# Designing a nanobody against a DUF7344 protein

A phenylalanine juts from a helix of the target, a DUF7344 domain-containing protein from Natrialbaceae, and our starting nanobody gathers around its ring. All structures and binding effects here are computed: plausible, but never measured.

Target: MDSPNGPEIRNTQMEHLSFDTVFSLLSHRRRRVVLELLLTHDRALTLRDLRNGIVEKEHGAEIVAVNNDQVKQTLVSLHHIHIPVLAEAGLVIYDQDRMIVEPTEKIGLLEPLLSYSSNK

Starting nanobody: QVQLQESGGGLVQPGGSLRLSCAASGRTLTNGIASWFRQAPGKEREFVATAVFGRGLTFYADSVQGRFTVSRDNAKNTVYLQMNSLKPEDTAVYYCAIIDLDSDDPDGPYWGQGTQVTVSS

Numbering runs sequentially along each chain, without an antibody scheme. Every mutation is in the nanobody, and each mutant is built on and compared with the template, the best design so far.

## R55F and I99V

Is binding worse or better with R55F and I99V?

Prediction: Much worse. In the template, CDR2's Arg55 hydrogen-bonds to the target backbone at Pro112 and Leu114, while CDR3's Ile99 rests against target Phe23, Leu26 and Ser27. Phenylalanine cannot supply those bonds, and valine is shorter. The mutant has no reliable placement, so blame is uncertain.

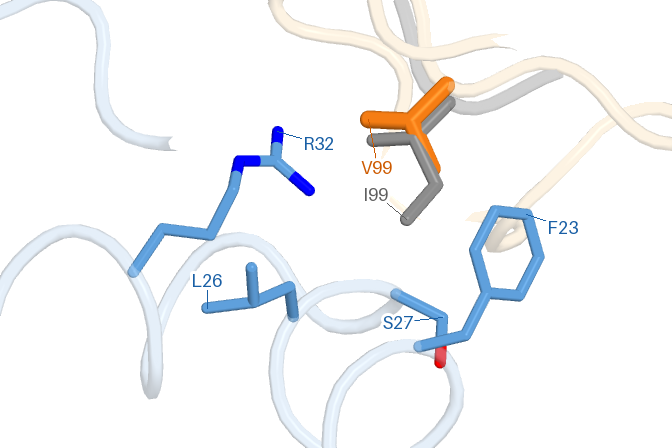
I99V overlaid on the template's pose near target Phe23, Leu26 and Ser27, with the old side chain gray, the new orange and the target blue. Here and below, any dashes link polar atoms that lie close in one sampled model; the discussion ignores those that don't recur across predictions.

## R55L and D100L

Would R55L with D100L be a step backward?

Prediction: Yes, a long one. Leucines replace the hydrogen-bonding Arg55 and CDR3's Asp100, which grazes target Arg32. Again no dependable pose emerges, and the shared loss of Arg55 makes it a suspect.

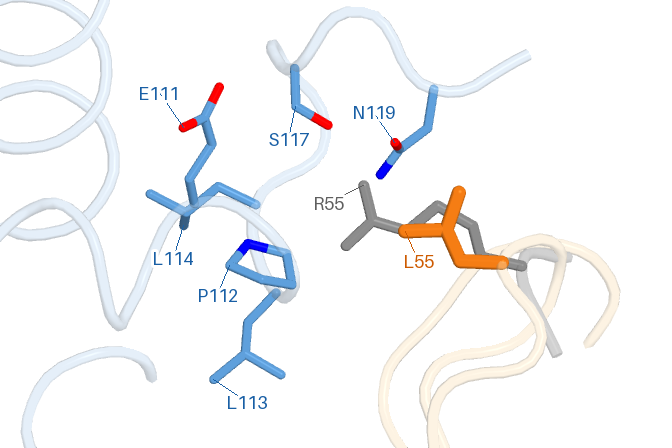
R55L overlaid on the template's pose near target Pro112 and Leu114.

## I99V and G108S

How does the I99V, G108S mutant fare?

Prediction: About equally, so the template stays. Val99 keeps target Phe23 but loses Leu26 and Ser27. CDR3's Ser108, like the glycine, only brushes target Ser27. The nanobody's Leu101 gains a backbone hydrogen bond to target Arg32, perhaps offsetting lost packing. Tolerance of valine here casts further suspicion on R55F.

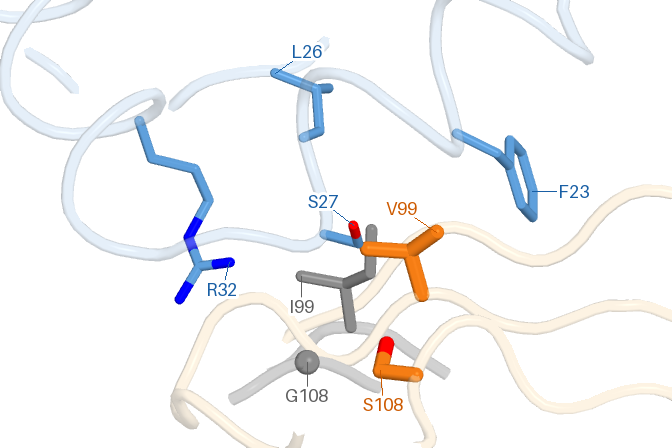
I99V and G108S with target Phe23, Leu26, Ser27 and Arg32.

## P106M

If we make P106M, do we lose affinity?

Prediction: No, it is roughly kept. CDR3's Pro106 lies against target His28, whereas methionine finds no lasting partner. That contact seems dispensable, and the proline stays.

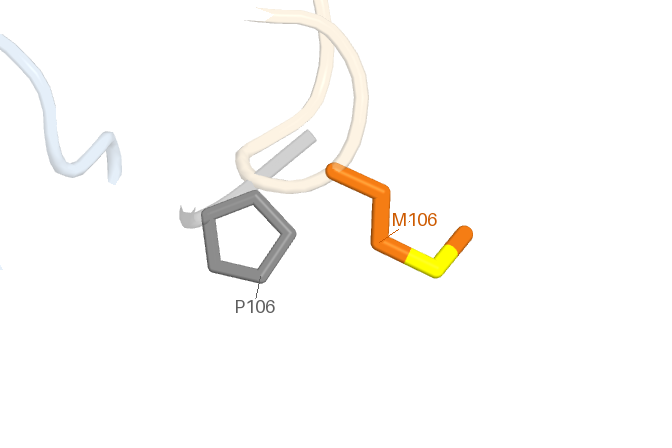
P106M, with the old binder overlaid on the new pose and no target residue near enough to draw.

## P109A

Is binding worse or better with P109A?

Prediction: Better, and this becomes the template. CDR3's Pro109 contacts target Phe23 and Ser27; alanine keeps only Ser27. However, the nanobody's Trp111 now reaches Phe23, and the backbones of Asp104 and Pro106 hydrogen-bond to target Arg29. Removing proline's rigid ring may let the loop settle.

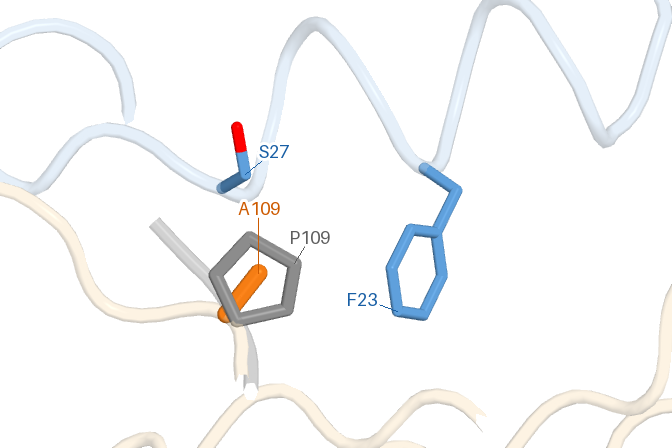
P109A beside target Phe23 and Ser27.

## R55F and D104S

Would R55F with D104S be a step backward?

Prediction: Yes, binding worsens. In this template Arg55 leans on target Tyr116, as does its replacement. CDR3's Ser104 loses the aspartate's backbone hydrogen bond to target Arg29. Either mutation could be responsible.

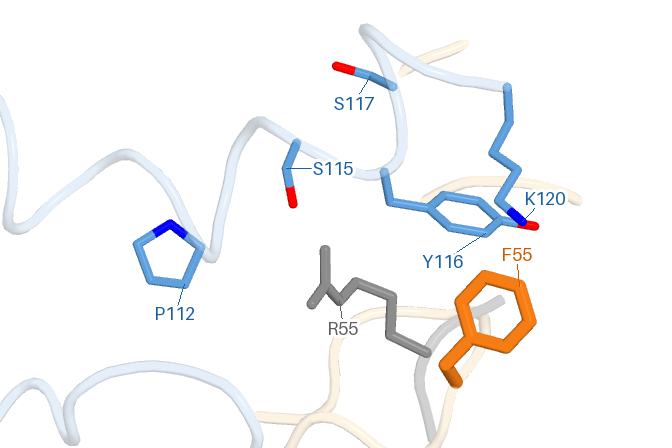
R55F near target Pro112 and Tyr116.

## S35T and L101I

How does the S35T, L101I mutant fare?

Prediction: Much the same, and neither is kept. CDR1's Thr35 meets target Phe23 as serine does, so an extra methyl apparently fits. In CDR3, Ile101 trades leucine's contact with target Tyr116 for glancing ones with Arg32, Leu113 and Ser115.

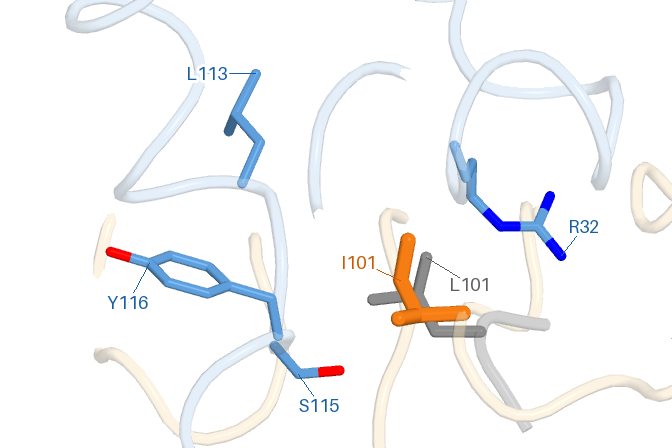
L101I among target Arg32, Leu113, Ser115 and Tyr116.

## G54I and A97I

If we make G54I and A97I, do we lose affinity?

Prediction: Yes, it falls sharply. CDR2's Ile54, like glycine, only skims target Tyr116. CDR3's Ile97 still meets target Phe23, but the nanobody shifts, pulling Trp111 off Phe23 and Ile99 off target Ser27. Crowding at 97 is plausible, though losing glycine's flexibility may also matter.

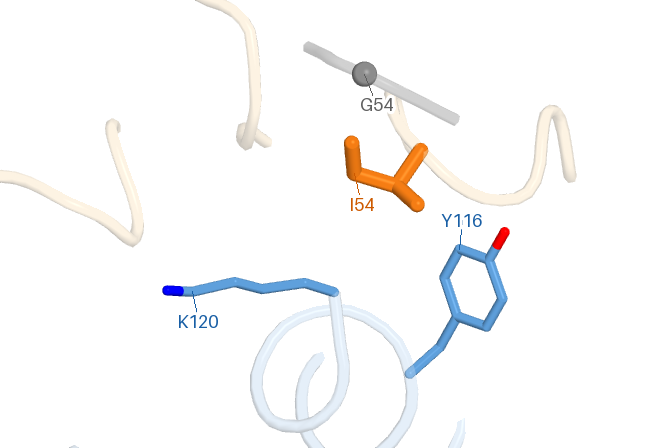
G54I near target Tyr116 and Lys120.

## N31Y and I33V

Is binding worse or better with N31Y and I33V?

Prediction: Worse. Both CDR1 contacts loosen: Tyr31 scarcely reaches target Tyr116, where asparagine sits snugly, and Val33 gives up isoleucine's hold on target Leu113. Valine may be too short for this hydrophobic patch.

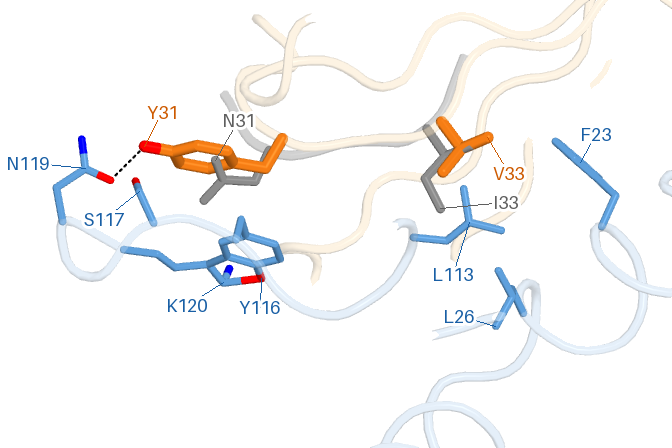
N31Y and I33V with target Phe23, Leu113 and Tyr116.

## V52T and A97V

Would V52T with A97V be a step backward?

Prediction: Yes, binding weakens. CDR2's Val52 contacts target Tyr116, while the more polar threonine only brushes Leu113. Val97 keeps target Phe23, but the nanobody moves again: Trp111 leaves Phe23, and Ile99 and Ala109 leave target Ser27. The repetition suggests little room at 97.

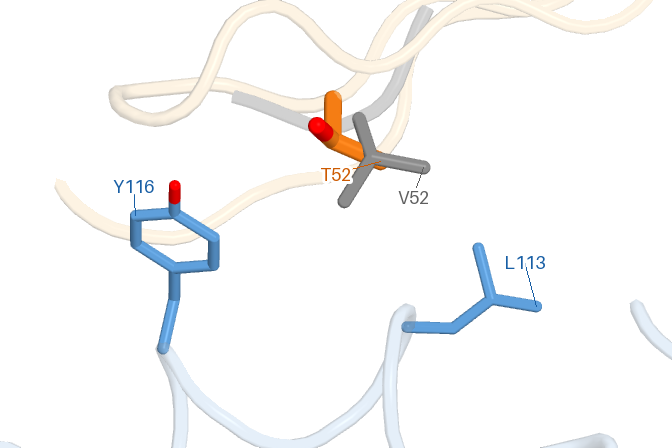
V52T near target Leu113 and Tyr116, with the old binder overlaid on the new pose.

## D104R and P106M

How does the D104R, P106M mutant fare?

Prediction: Better, and both enter the template. Each position keeps its backbone hydrogen bond to target Arg29. Arg104 also lies against Arg29 despite their like charges, and Met106 reaches target His28 and Arg30. Long side chains may cover more of this surface. P106M alone was neutral earlier, so it may need Arg104 or Ala109, or contribute little.

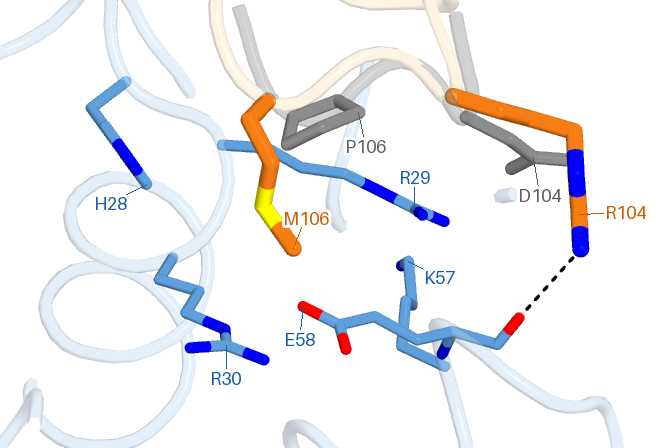
D104R and P106M beside target His28, Arg29 and Arg30.

## N31M and R55V

If we make N31M and R55V, do we lose affinity?

Prediction: Yes, a great deal. Met31 gains contact with target Tyr116, where asparagine now has no stable partner. Val55 also meets Tyr116, but forfeits arginine's packing and hydrogen bond to the backbone of target Pro112. That polar link is the likelier loss.

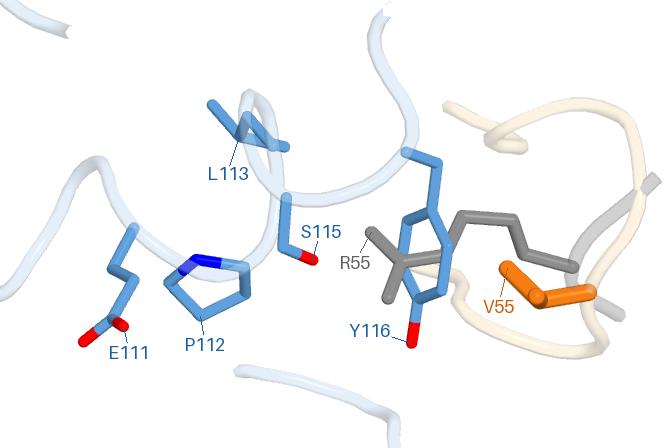
R55V near target Pro112 and Tyr116.

## F59L

Is binding worse or better with F59L?

Prediction: Neither, so phenylalanine stays. CDR2's Phe59 spans target Phe19 and Leu113; leucine keeps only Phe19. A smaller hydrophobic side chain seems sufficient.

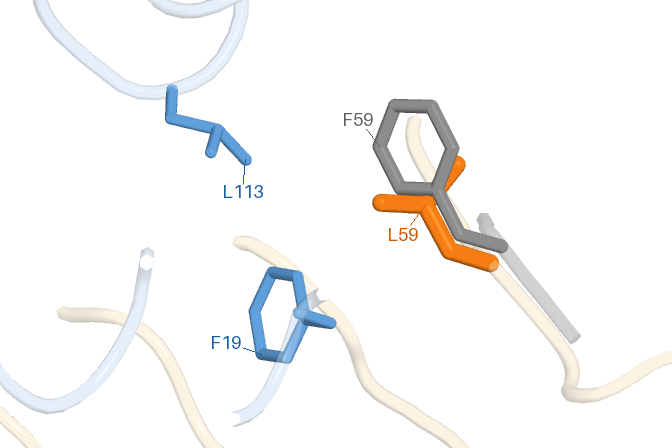
F59L with target Phe19 and Leu113.

## T50I and F53K

Would T50I with F53K be a step backward?

Prediction: Yes, binding suffers. In CDR2, Ile50 meets target Phe19 just as threonine does, and neither phenylalanine nor lysine at 53 engages the target consistently. These contacts leave the decline unexplained.

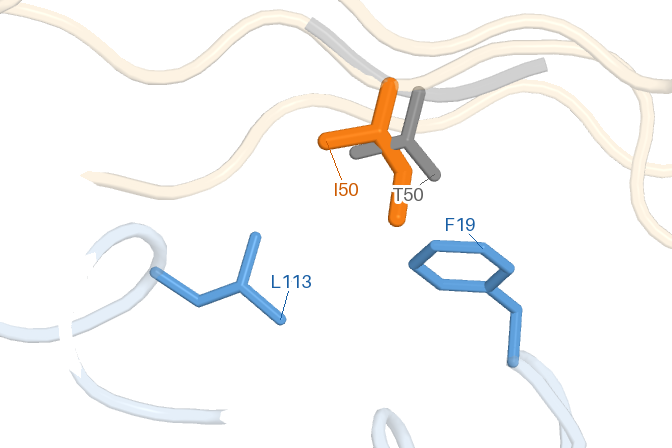
T50I beside target Phe19 and Leu113.

## A97S and D100T

How does the A97S, D100T mutant fare?

Prediction: Far worse, with no trustworthy pose. Serine adds a hydroxyl where Ala97 meets target Phe23, and threonine removes Asp100's negative charge near target Arg32. Either could hurt.

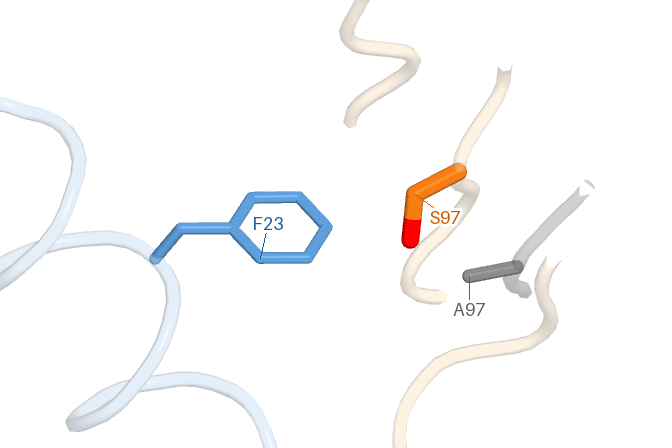
A97S beside target Phe23.

## L101F and G108S

If we make L101F and G108S, do we lose affinity?

Prediction: No, we gain it, and both are kept. Leu101 only skirts target Arg32 and Leu113, whereas Phe101 settles against Arg32 and Leu114; aromatic rings pair well with arginine. Ser108 retains glycine's backbone hydrogen bond to target Ser27 and adds a bond to Arg32. The two mutations share the credit.

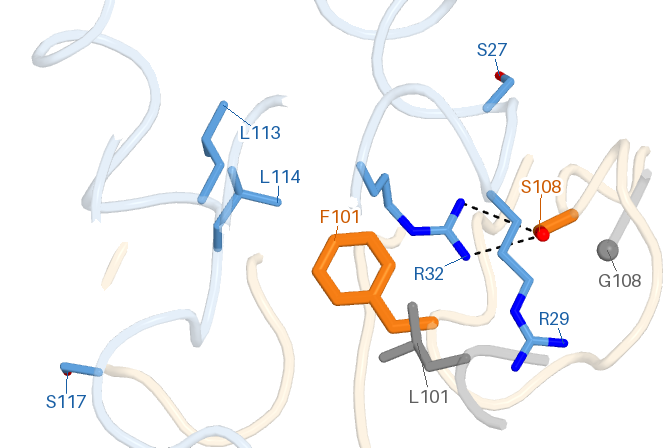
L101F and G108S with target Ser27, Arg32 and Leu114.

## What this target wants

The best design carries L101F, D104R, P106M, G108S and P109A, all in CDR3. It has a confidently modelled interface and is predicted to bind far better than the start.

Final nanobody: QVQLQESGGGLVQPGGSLRLSCAASGRTLTNGIASWFRQAPGKEREFVATAVFGRGLTFYADSVQGRFTVSRDNAKNTVYLQMNSLKPEDTAVYYCAIIDFDSRDMDSAYWGQGTQVTVSS

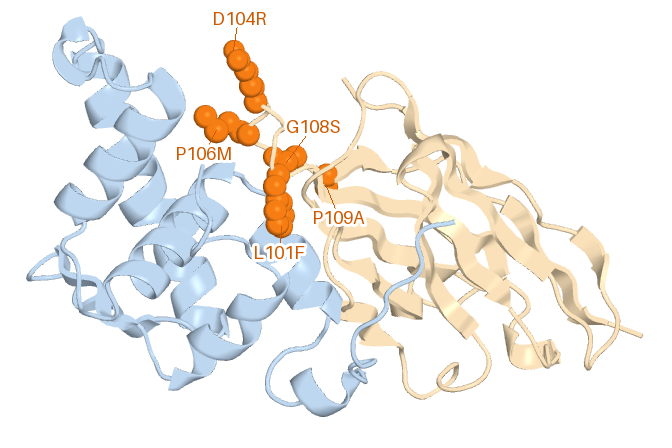
The final complex, target pale blue and nanobody pale orange, with mutated side chains as orange spheres.

The predictions favor a largely hydrophobic enclosure for target Phe23: small Ser35, Ala97 and Ala109, with bulkier Phe37, Ile99 and Trp111. The nanobody's Phe47, Thr50 and Phe59 cover target Phe19, while Ile33, Val52 and Phe59 cover target Leu113. At 55 they favor arginine, able to hydrogen-bond to the target backbone.

Along the target's arginine-rich stretch, they favor an aromatic at 101, a small hydrogen-bonding residue at 108 and long side chains at 104 and 106, although Arg104 has no firm contact in the final model.

Avoid restoring proline at 109, and be wary of hydrophobic replacements for Arg55, anything larger than Ala97, or removing Asp100. Those last three changes always accompany weaker predicted binding, though none is tested alone.